# Mutations in a nanobody modelled against the Flavobacterium penicillinase repressor

The target is the penicillinase repressor from Flavobacterium.

Target sequence: MKPIKTKVTPDQIMALEKLMEQLVDFKPTAISNKVVKSVLEDVADKIHVRYRKIIKSADLFNAKKTIGLELKYHEAASMHTFIQMSLPNIPKEEKAYNDLFKLSNDLHQKLI

Starting nanobody, numbered sequentially along the chain: QVQLQESGGGLVQAGGSLRLSCAASGSISSFDVVGWYRQAPGKLRELVAAITNYGYTIYADSVKGRFTISRDNAKNTVYLQMNSLKAEDTAVYYCNARHWGLYSSGEYWGQGTQVTVSS

Predicted complex (target, then binder):
């Protein structure tokens, strides 16, 4: 499978870091969702690297900055699935909802 | 609702120093970043300095080496030490705190404190 390349904003990386923190409380019972969790535990490291760079620089304050994120197909699919599972629990008026919704749409278009 | 209160502004001669303080009504360690912006008349608000919850500091190029941001978590206060002040530092200085959360995020601003640097 070809890798999925996407560009994200600093606010999207901040939202993703907070989302990956939720993995510790994600306790799936279905095998497909256990696979999602297992895959995303490794993806969380990639997100954390980007997060650490952003919080050390003026890029945190540059809403138009884009940051490259390269995911294997199954990593991107797992991320899309987890975002879709998480969005109903996030108030639609929250900034994180919009940041994750936009990323979810971009991932979906690249996965199909 | 978090409230931010600035103090320490005023009139100072060029080459002088001021120390700004920003007291928060809640725990300052709960924010991902706290810092200072400034706005001069007819100009856009610009970042001056910020400090993250990990202790990393960020400075605008125009203030590096002259300004120092610090925080005191016990007092829930952020400080901006401004040395070697120049006329171009004249502005209203605003304290800012930001938190990125999934279920509750926020950006909070103080009301601002005037800094005026005279020749």
């Amino acid at each position: 499978m070809k890798p999925i390349k996407t560009k994200v904003t600093p606010d999207q990386i901040m939202a993703l870091e907070k989302l990956m923190e939720q993995l510790v409380d994600f306790k799936p019972t279905a095998i497909s969702n256990k696979v999602v969790k297992s895959v995303l535990e490794d993806v969380a490291d990639k997100i954390h690297v980007r997060y650490r760079k952003i919080i050390k620089s003026a890029d945190l304050f540059n809403a138009k900055k884009t940051i490259g994120l390269e995911l294997k197909y199954h990593e991107a699919a797992s991320m899309h699935t987890f975002i879709q599972m998480s969005l109903p629990n996030i108030p639609k008026e929250e900034k994180a909802y919009n940041d994750l919704f936009k990323l979810s749409n971009d991932l979906h278009q690249k996965l199909i | 609702q978090v409230q931010l209160q600035e103090s320490g502004g005023g009139l100072v001669q060029a080459g002088g120093s001021l120390r700004l303080s920003c007291a928060a009504s809640g725990s300052i360690s709960s924010f991902d970043v706290v810092g200072w912006y400034r706005q001069a008349p007819g100009k856009l608000r610009e970042l001056v300095a910020a400090i993250t919850n990990y202790g990393y500091t960020i400075y605008a190029d125009s203030v590096k080496g002259r300004f120092t941001i610090s925080r005191d978590n016990a007092k829930n206060t952020v400080y901006l030490q401004m040395n070697s002040l120049k006329a171009e530092d004249t502005a209203v200085y605003y304290c800012n705190a930001r938190h990125w959360g999934l279920y509750s995020s926020g950006e909070y601003w103080g009301q601002g404190t005037q800094v005026t640097v005279s020749s």

All structures and binding outcomes here are computed predictions, with no affinity measurements behind them.

## Trial 1

The nanobody mutations V33F (CDR1) and Y54R (CDR2) lower computed binding relative to the starting design, which remains the parent. Val33 lies against target Leu60 and Phe61, whereas Phe33 keeps only Leu60. Arg54 gives up the tyrosine's packing on target Tyr51 and Ile55, and nanobody Thr52 also loses Ile55. Either mutation could account for the decline.

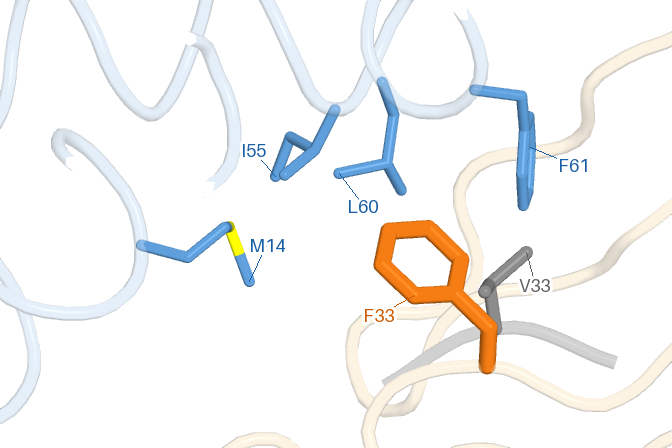
V33F near target Leu60 and Phe61, with the old side chain gray, the new one orange and target residues blue. Only one of the repeated predictions is pictured each time, with dashes for its possible hydrogen bonds; the description keeps to bonds found in a majority of the models.

## Trial 2

With V33A and G106Y (CDR3), the modelled interface improves, and this variant becomes the parent. Ala33 retains target Phe61 but not Leu60, while framework Leu47 gains target Ala58. Position 106 has no persistent contact before or after. A smaller residue at 33 may let the surfaces settle together, although its effect is not isolated.

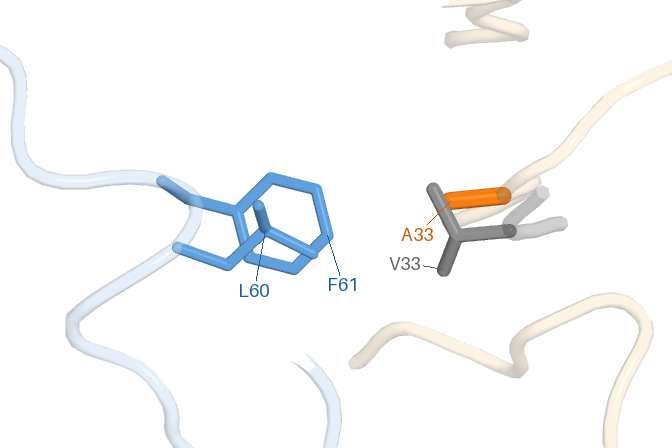
V33A beside target Leu60 and Phe61.

## Trial 3

Computed binding drops sharply with D32A, A50I and S104A, and the parent is kept. The variant has no reliable placement on the target. In the parent, Asp32 and Ser104 only graze target Lys18 and Glu94, respectively, while Ala50 sits against target Phe61. A branched isoleucine may crowd that ring.

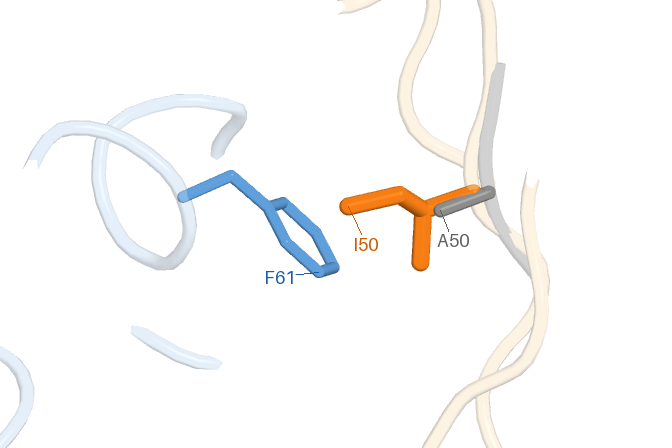
A50I near target Phe61, with the variant superimposed on the parent's pose.

## Trial 4

A33Y, G101Y and S104K make the modelled interface deteriorate severely, leaving the binding mode uncertain and the parent unchanged. Tyrosines replace Ala33, which adjoins target Phe61, and Gly101, which brushes target Ala96. Either site may lack room for a ring. Lys104 adds charge near target Glu94, but its effect cannot be separated.

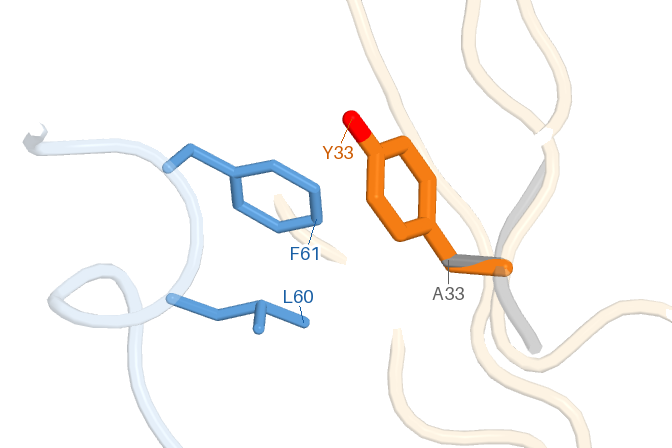
A33Y with target Leu60 and Phe61.

## Trial 5

The CDR3 mutations L102P, S104T and S105A bring a large fall in computed binding and are discarded. No dependable complex emerges. In the parent, Leu102 rests on target Lys18, Leu19 and Gln22, and Ser105 hydrogen-bonds to target Glu94 through both backbone and side chain. Proline restricts the loop and alanine lacks the hydroxyl, so both are plausible causes.

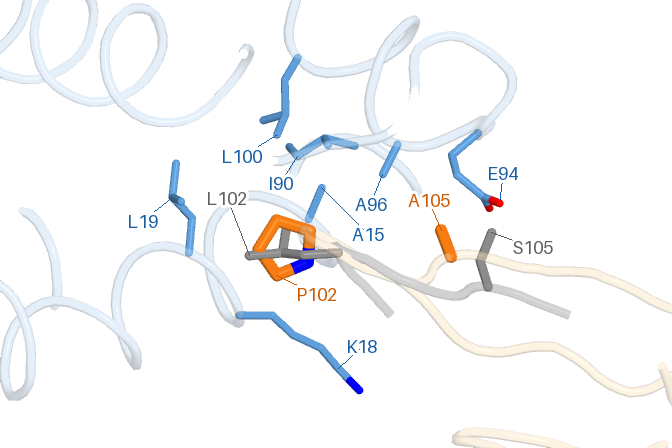
L102P and S105A among target Lys18, Leu19, Ile90 and Glu94.

## Trial 6

Computed binding goes up with Y54R, T57L and H99R, and all three enter the parent. Arg54 only skims target Ile55, against which the tyrosine packs, and positions 57 and 99 make no lasting contact before or after. Nanobody Ile58 regains target Phe61, but the mutated residues' own contacts do not explain the gain. Y54R also appears in trial 1, so its setting or its companions evidently matter.

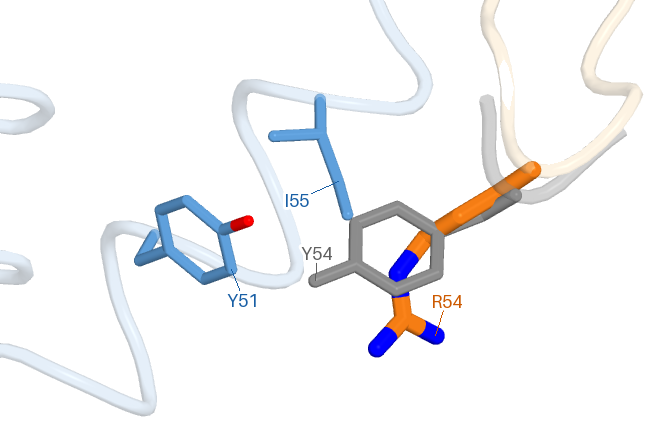
Y54R near target Tyr51 and Ile55.

## Trial 7

After I58Y, R98K and W100F, the modelled interface deteriorates greatly, and the parent stands. The variant's position is unresolved. In the parent, Ile58 covers target Lys56, Ser57, Ala58 and Phe61. Arg98 forms a salt bridge with target Asp11, while Trp100 hydrogen-bonds to that aspartate and lies on target Met14 and Leu60. Phenylalanine lacks the indole NH and lysine has different bonding geometry, so the hold on Asp11 probably suffers.

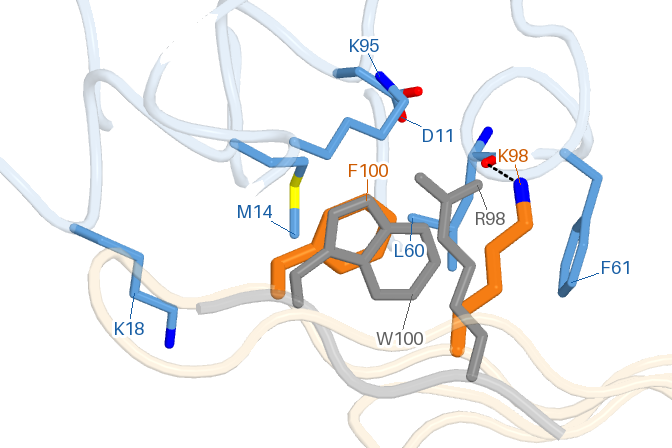
W100F and R98K around target Asp11, Met14 and Leu60.

## Trial 8

W100N, Y103S and S105H send computed binding far down and are not retained. No trustworthy pose is found. Besides removing the tryptophan and the Ser105 hydroxyl, the set takes away Tyr103, which hydrogen-bonds to target Gln22 and packs against it, Asn89 and Ile90. Small polar residues are unlikely to replace the surface these aromatic rings cover.

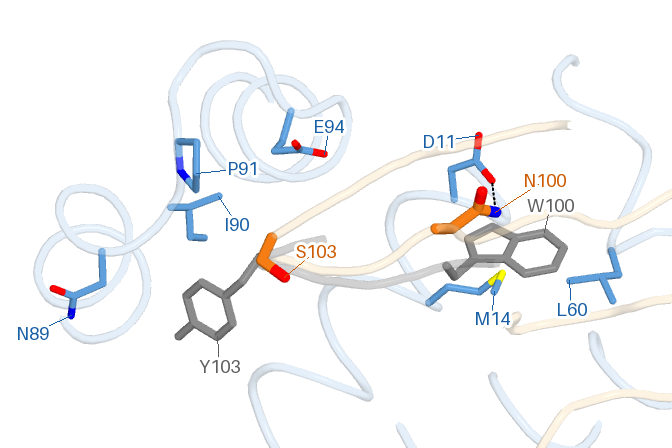
W100N and Y103S with target Asp11, Met14, Leu60, Asn89 and Ile90.

## Trial 9

The modelled interface deteriorates markedly with A33W, W100V and L102Y, so the parent carries on. The variant cannot be placed with confidence. Valine offers no hydrogen-bond donor for target Asp11. Larger rings may also overfill the sites of Ala33, beside target Phe61, and Leu102, against target Ala15, Lys18 and Leu19.

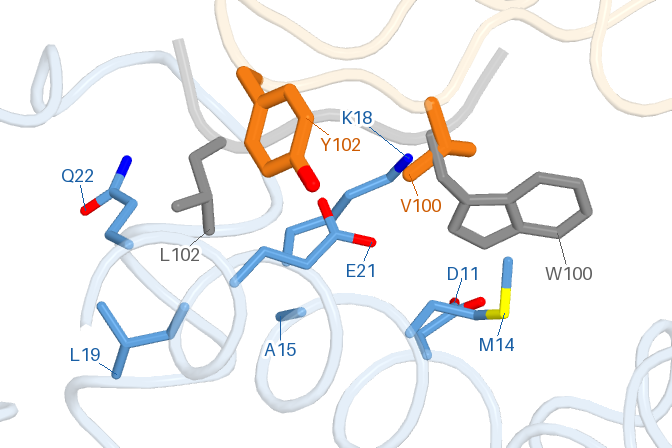
L102Y and W100V near target Asp11, Met14, Lys18 and Leu19, overlaid on the parent's pose.

## Trial 10

R54K and Y56E reduce computed binding substantially, and neither is kept. Position 54 stays marginal, trading a glancing contact with target Ile55 for one with Tyr51. Nanobody Tyr56 packs against target Ile55 and Lys56, but Glu56 keeps only the lysine and forms no salt bridge. Losing aromatic coverage seems the likelier cause.

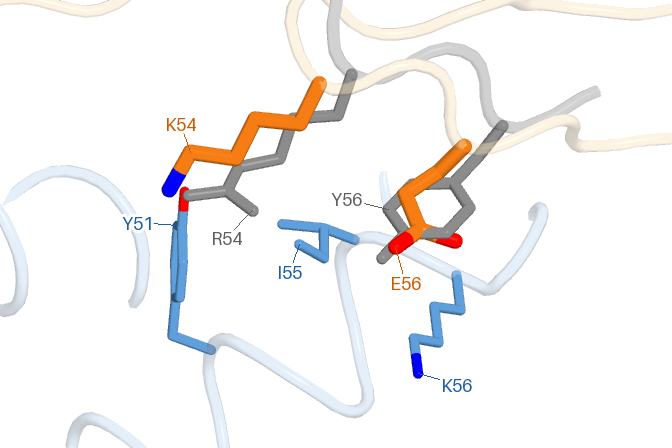
Y56E and R54K beside target Tyr51, Ile55 and Lys56.

## Trial 11

A steep decline in computed binding follows A33I, R98V and S104Y, and the parent is unchanged. The model settles on no credible arrangement. Valine removes the like-charge pairing of Arg98 with target Lys95, but also its salt bridge to target Asp11. Added bulk near target Phe61 and Glu94 may contribute.

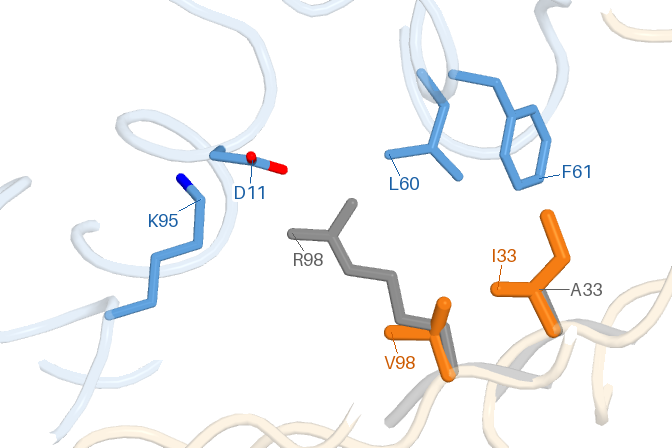
A33I and R98V near target Asp11, Phe61 and Lys95, with the variant placed on the parent's pose.

## Trial 12

With N53D and I58V in CDR2, the modelled interface improves, giving a new parent. Asp53 hydrogen-bonds to target Tyr51, where asparagine has no stable contact. Val58 preserves the packing on target Lys56, Ser57, Ala58 and Phe61. Nanobody Thr52 gains a hydrogen bond to the target Ile55 backbone and packs against Leu60 and Phe61. A stronger acceptor and a shorter side chain may together seat the loop more closely.

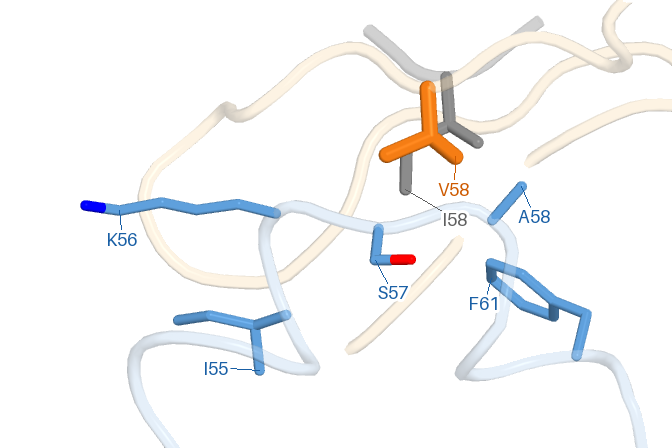
I58V against target Lys56, Ser57, Ala58 and Phe61.

## Trial 13

Y56F and G101L cause computed binding to fall heavily, and both are dropped. The bound orientation becomes uncertain. Phenylalanine preserves the ring that covers target Ile55 and Lys56 in the parent, but lacks its hydroxyl. Gly101 lightly touches target Glu94 and Ala96, so leucine, like tyrosine earlier, may clash or distort the loop.

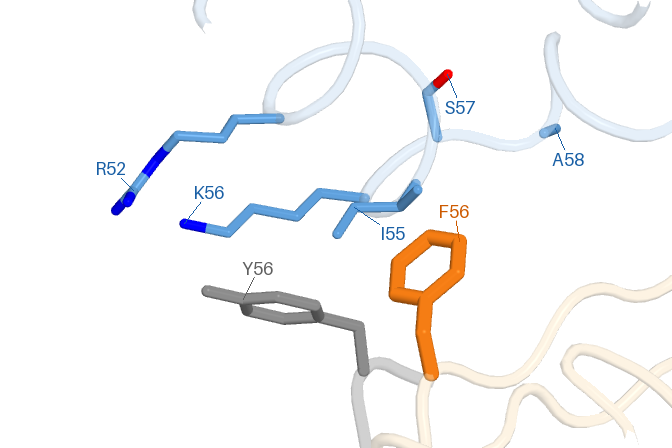
Y56F near target Arg52, Ile55 and Lys56.

## Trial 14

The modelled interface deteriorates considerably with A33I and R98K, and the parent is retained. Ile33 adds target Leu60 to its Phe61 contact, and nanobody Asp32 gains a salt bridge to target Lys18. However, Lys98 loses target Asp11, and nanobody Thr52 loses its bond to Ile55 and its packing on Leu60 and Phe61. Positive charge alone appears insufficient at 98, and isoleucine may displace Thr52.

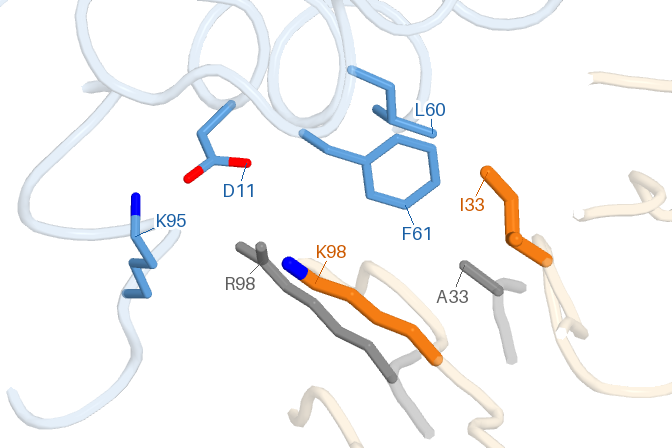
A33I and R98K with target Asp11, Leu60, Phe61 and Lys95.

## Trial 15

Computed binding goes down a long way with Y56F and S105N, leaving the parent in place. Phe56 still covers target Ile55 and Lys56, while Asn105 keeps only the backbone hydrogen bond to target Glu94. Nanobody Thr52, Asp53 and Val58 lose target Leu60, Tyr51 and Lys56, respectively. The missing serine bond is a plausible cause, but Y56F is not cleared.

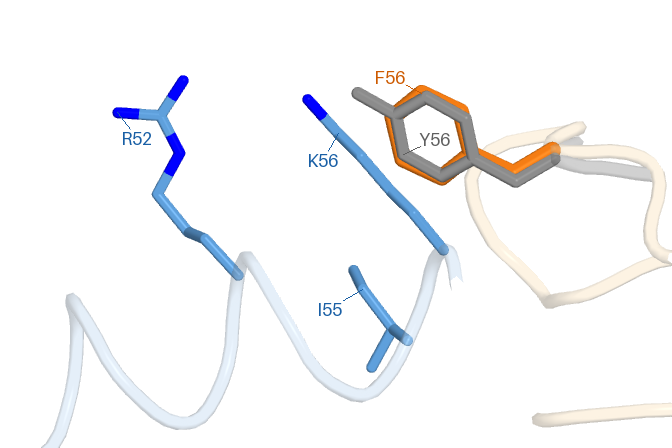
Y56F alongside target Arg52, Ile55 and Lys56.

## Trial 16

W100M and L102V produce a major deterioration of the modelled interface and are set aside. No well-defined complex results. Methionine is hydrophobic but cannot reproduce the tryptophan's hydrogen bond to target Asp11. Valine may be too short to span target Ala15, Lys18, Leu19 and Ile90 as Leu102 does.

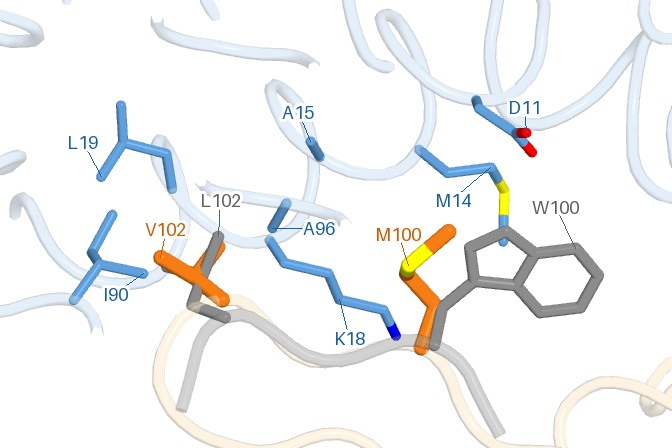
L102V and W100M among target Asp11, Met14, Ala15, Lys18, Leu19 and Ile90.

## Trial 17

With R54Q and S105Q, computed binding falls sharply, and the parent stays. Gln54 grazes target Ile55 much as arginine does. Gln105, like asparagine, holds target Glu94 through its backbone alone. Framework Leu47 loses target Ala58, and nanobody Thr52 loses Leu60 and the Ile55 backbone bond. Serine's short hydroxyl seems better suited to Glu94 than either amide.

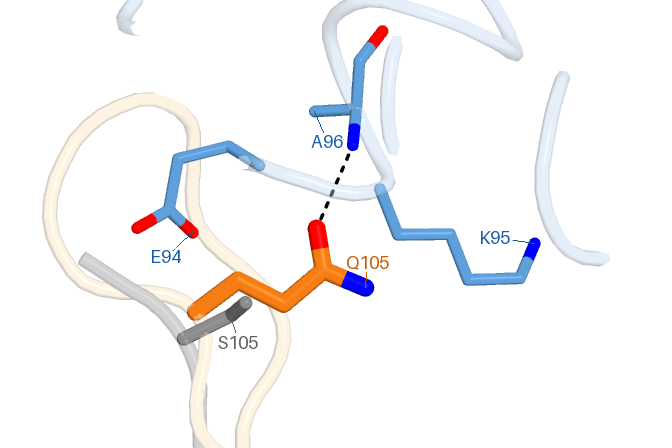
S105Q near target Glu94, Lys95 and Ala96.

## Final design and target preferences

The best design comes from trial 12 and carries V33A, N53D, Y54R, T57L, I58V, H99R and G106Y. Its computed binding is far above that of the starting nanobody, and its interface is confidently predicted.

Final sequence: QVQLQESGGGLVQAGGSLRLSCAASGSISSFDAVGWYRQAPGKLRELVAAITDRGYLVYADSVKGRFTISRDNAKNTVYLQMNSLKAEDTAVYYCNARRWGLYSSYEYWGQGTQVTVSS

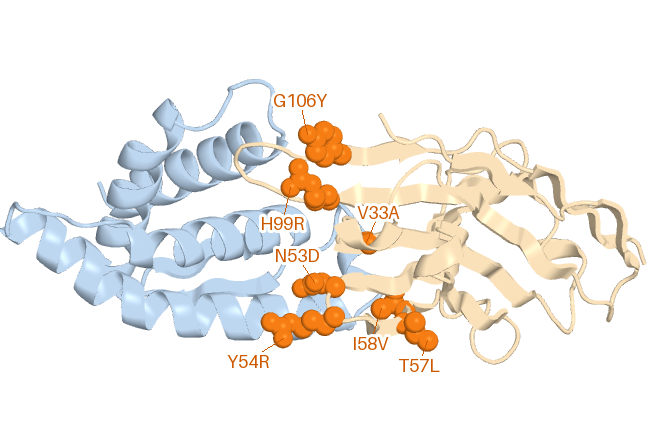
The final complex, with the target pale blue, the nanobody pale orange and side chains that differ from the start as orange spheres.

The predictions favor compact nonpolar residues around target Phe61: nanobody Ala33, Ala50 and Val58, supported by framework Leu47. Nearby, they favor Thr52 bonding to the target Ile55 backbone, Asp53 accepting a hydrogen bond from target Tyr51, and Tyr56 covering target Ile55 and Lys56.

In CDR3, they favor keeping the original chemistry. Arg98 and Trp100 engage target Asp11, with the indole also covering Met14 and Leu60. Leu102 supplies aliphatic packing around target Leu19, Tyr103 an aromatic ring and hydrogen bond at target Gln22, and Ser105 a small donor for target Glu94. Nanobody positions 54, 57, 99 and 106 contribute little direct contact.

The predictions disfavor added bulk at nanobody positions 33, 50 and 101, and replacement of Tyr56 or these CDR3 anchors, even by similar residues. Because every trial combines mutations, each single-position preference remains an inference.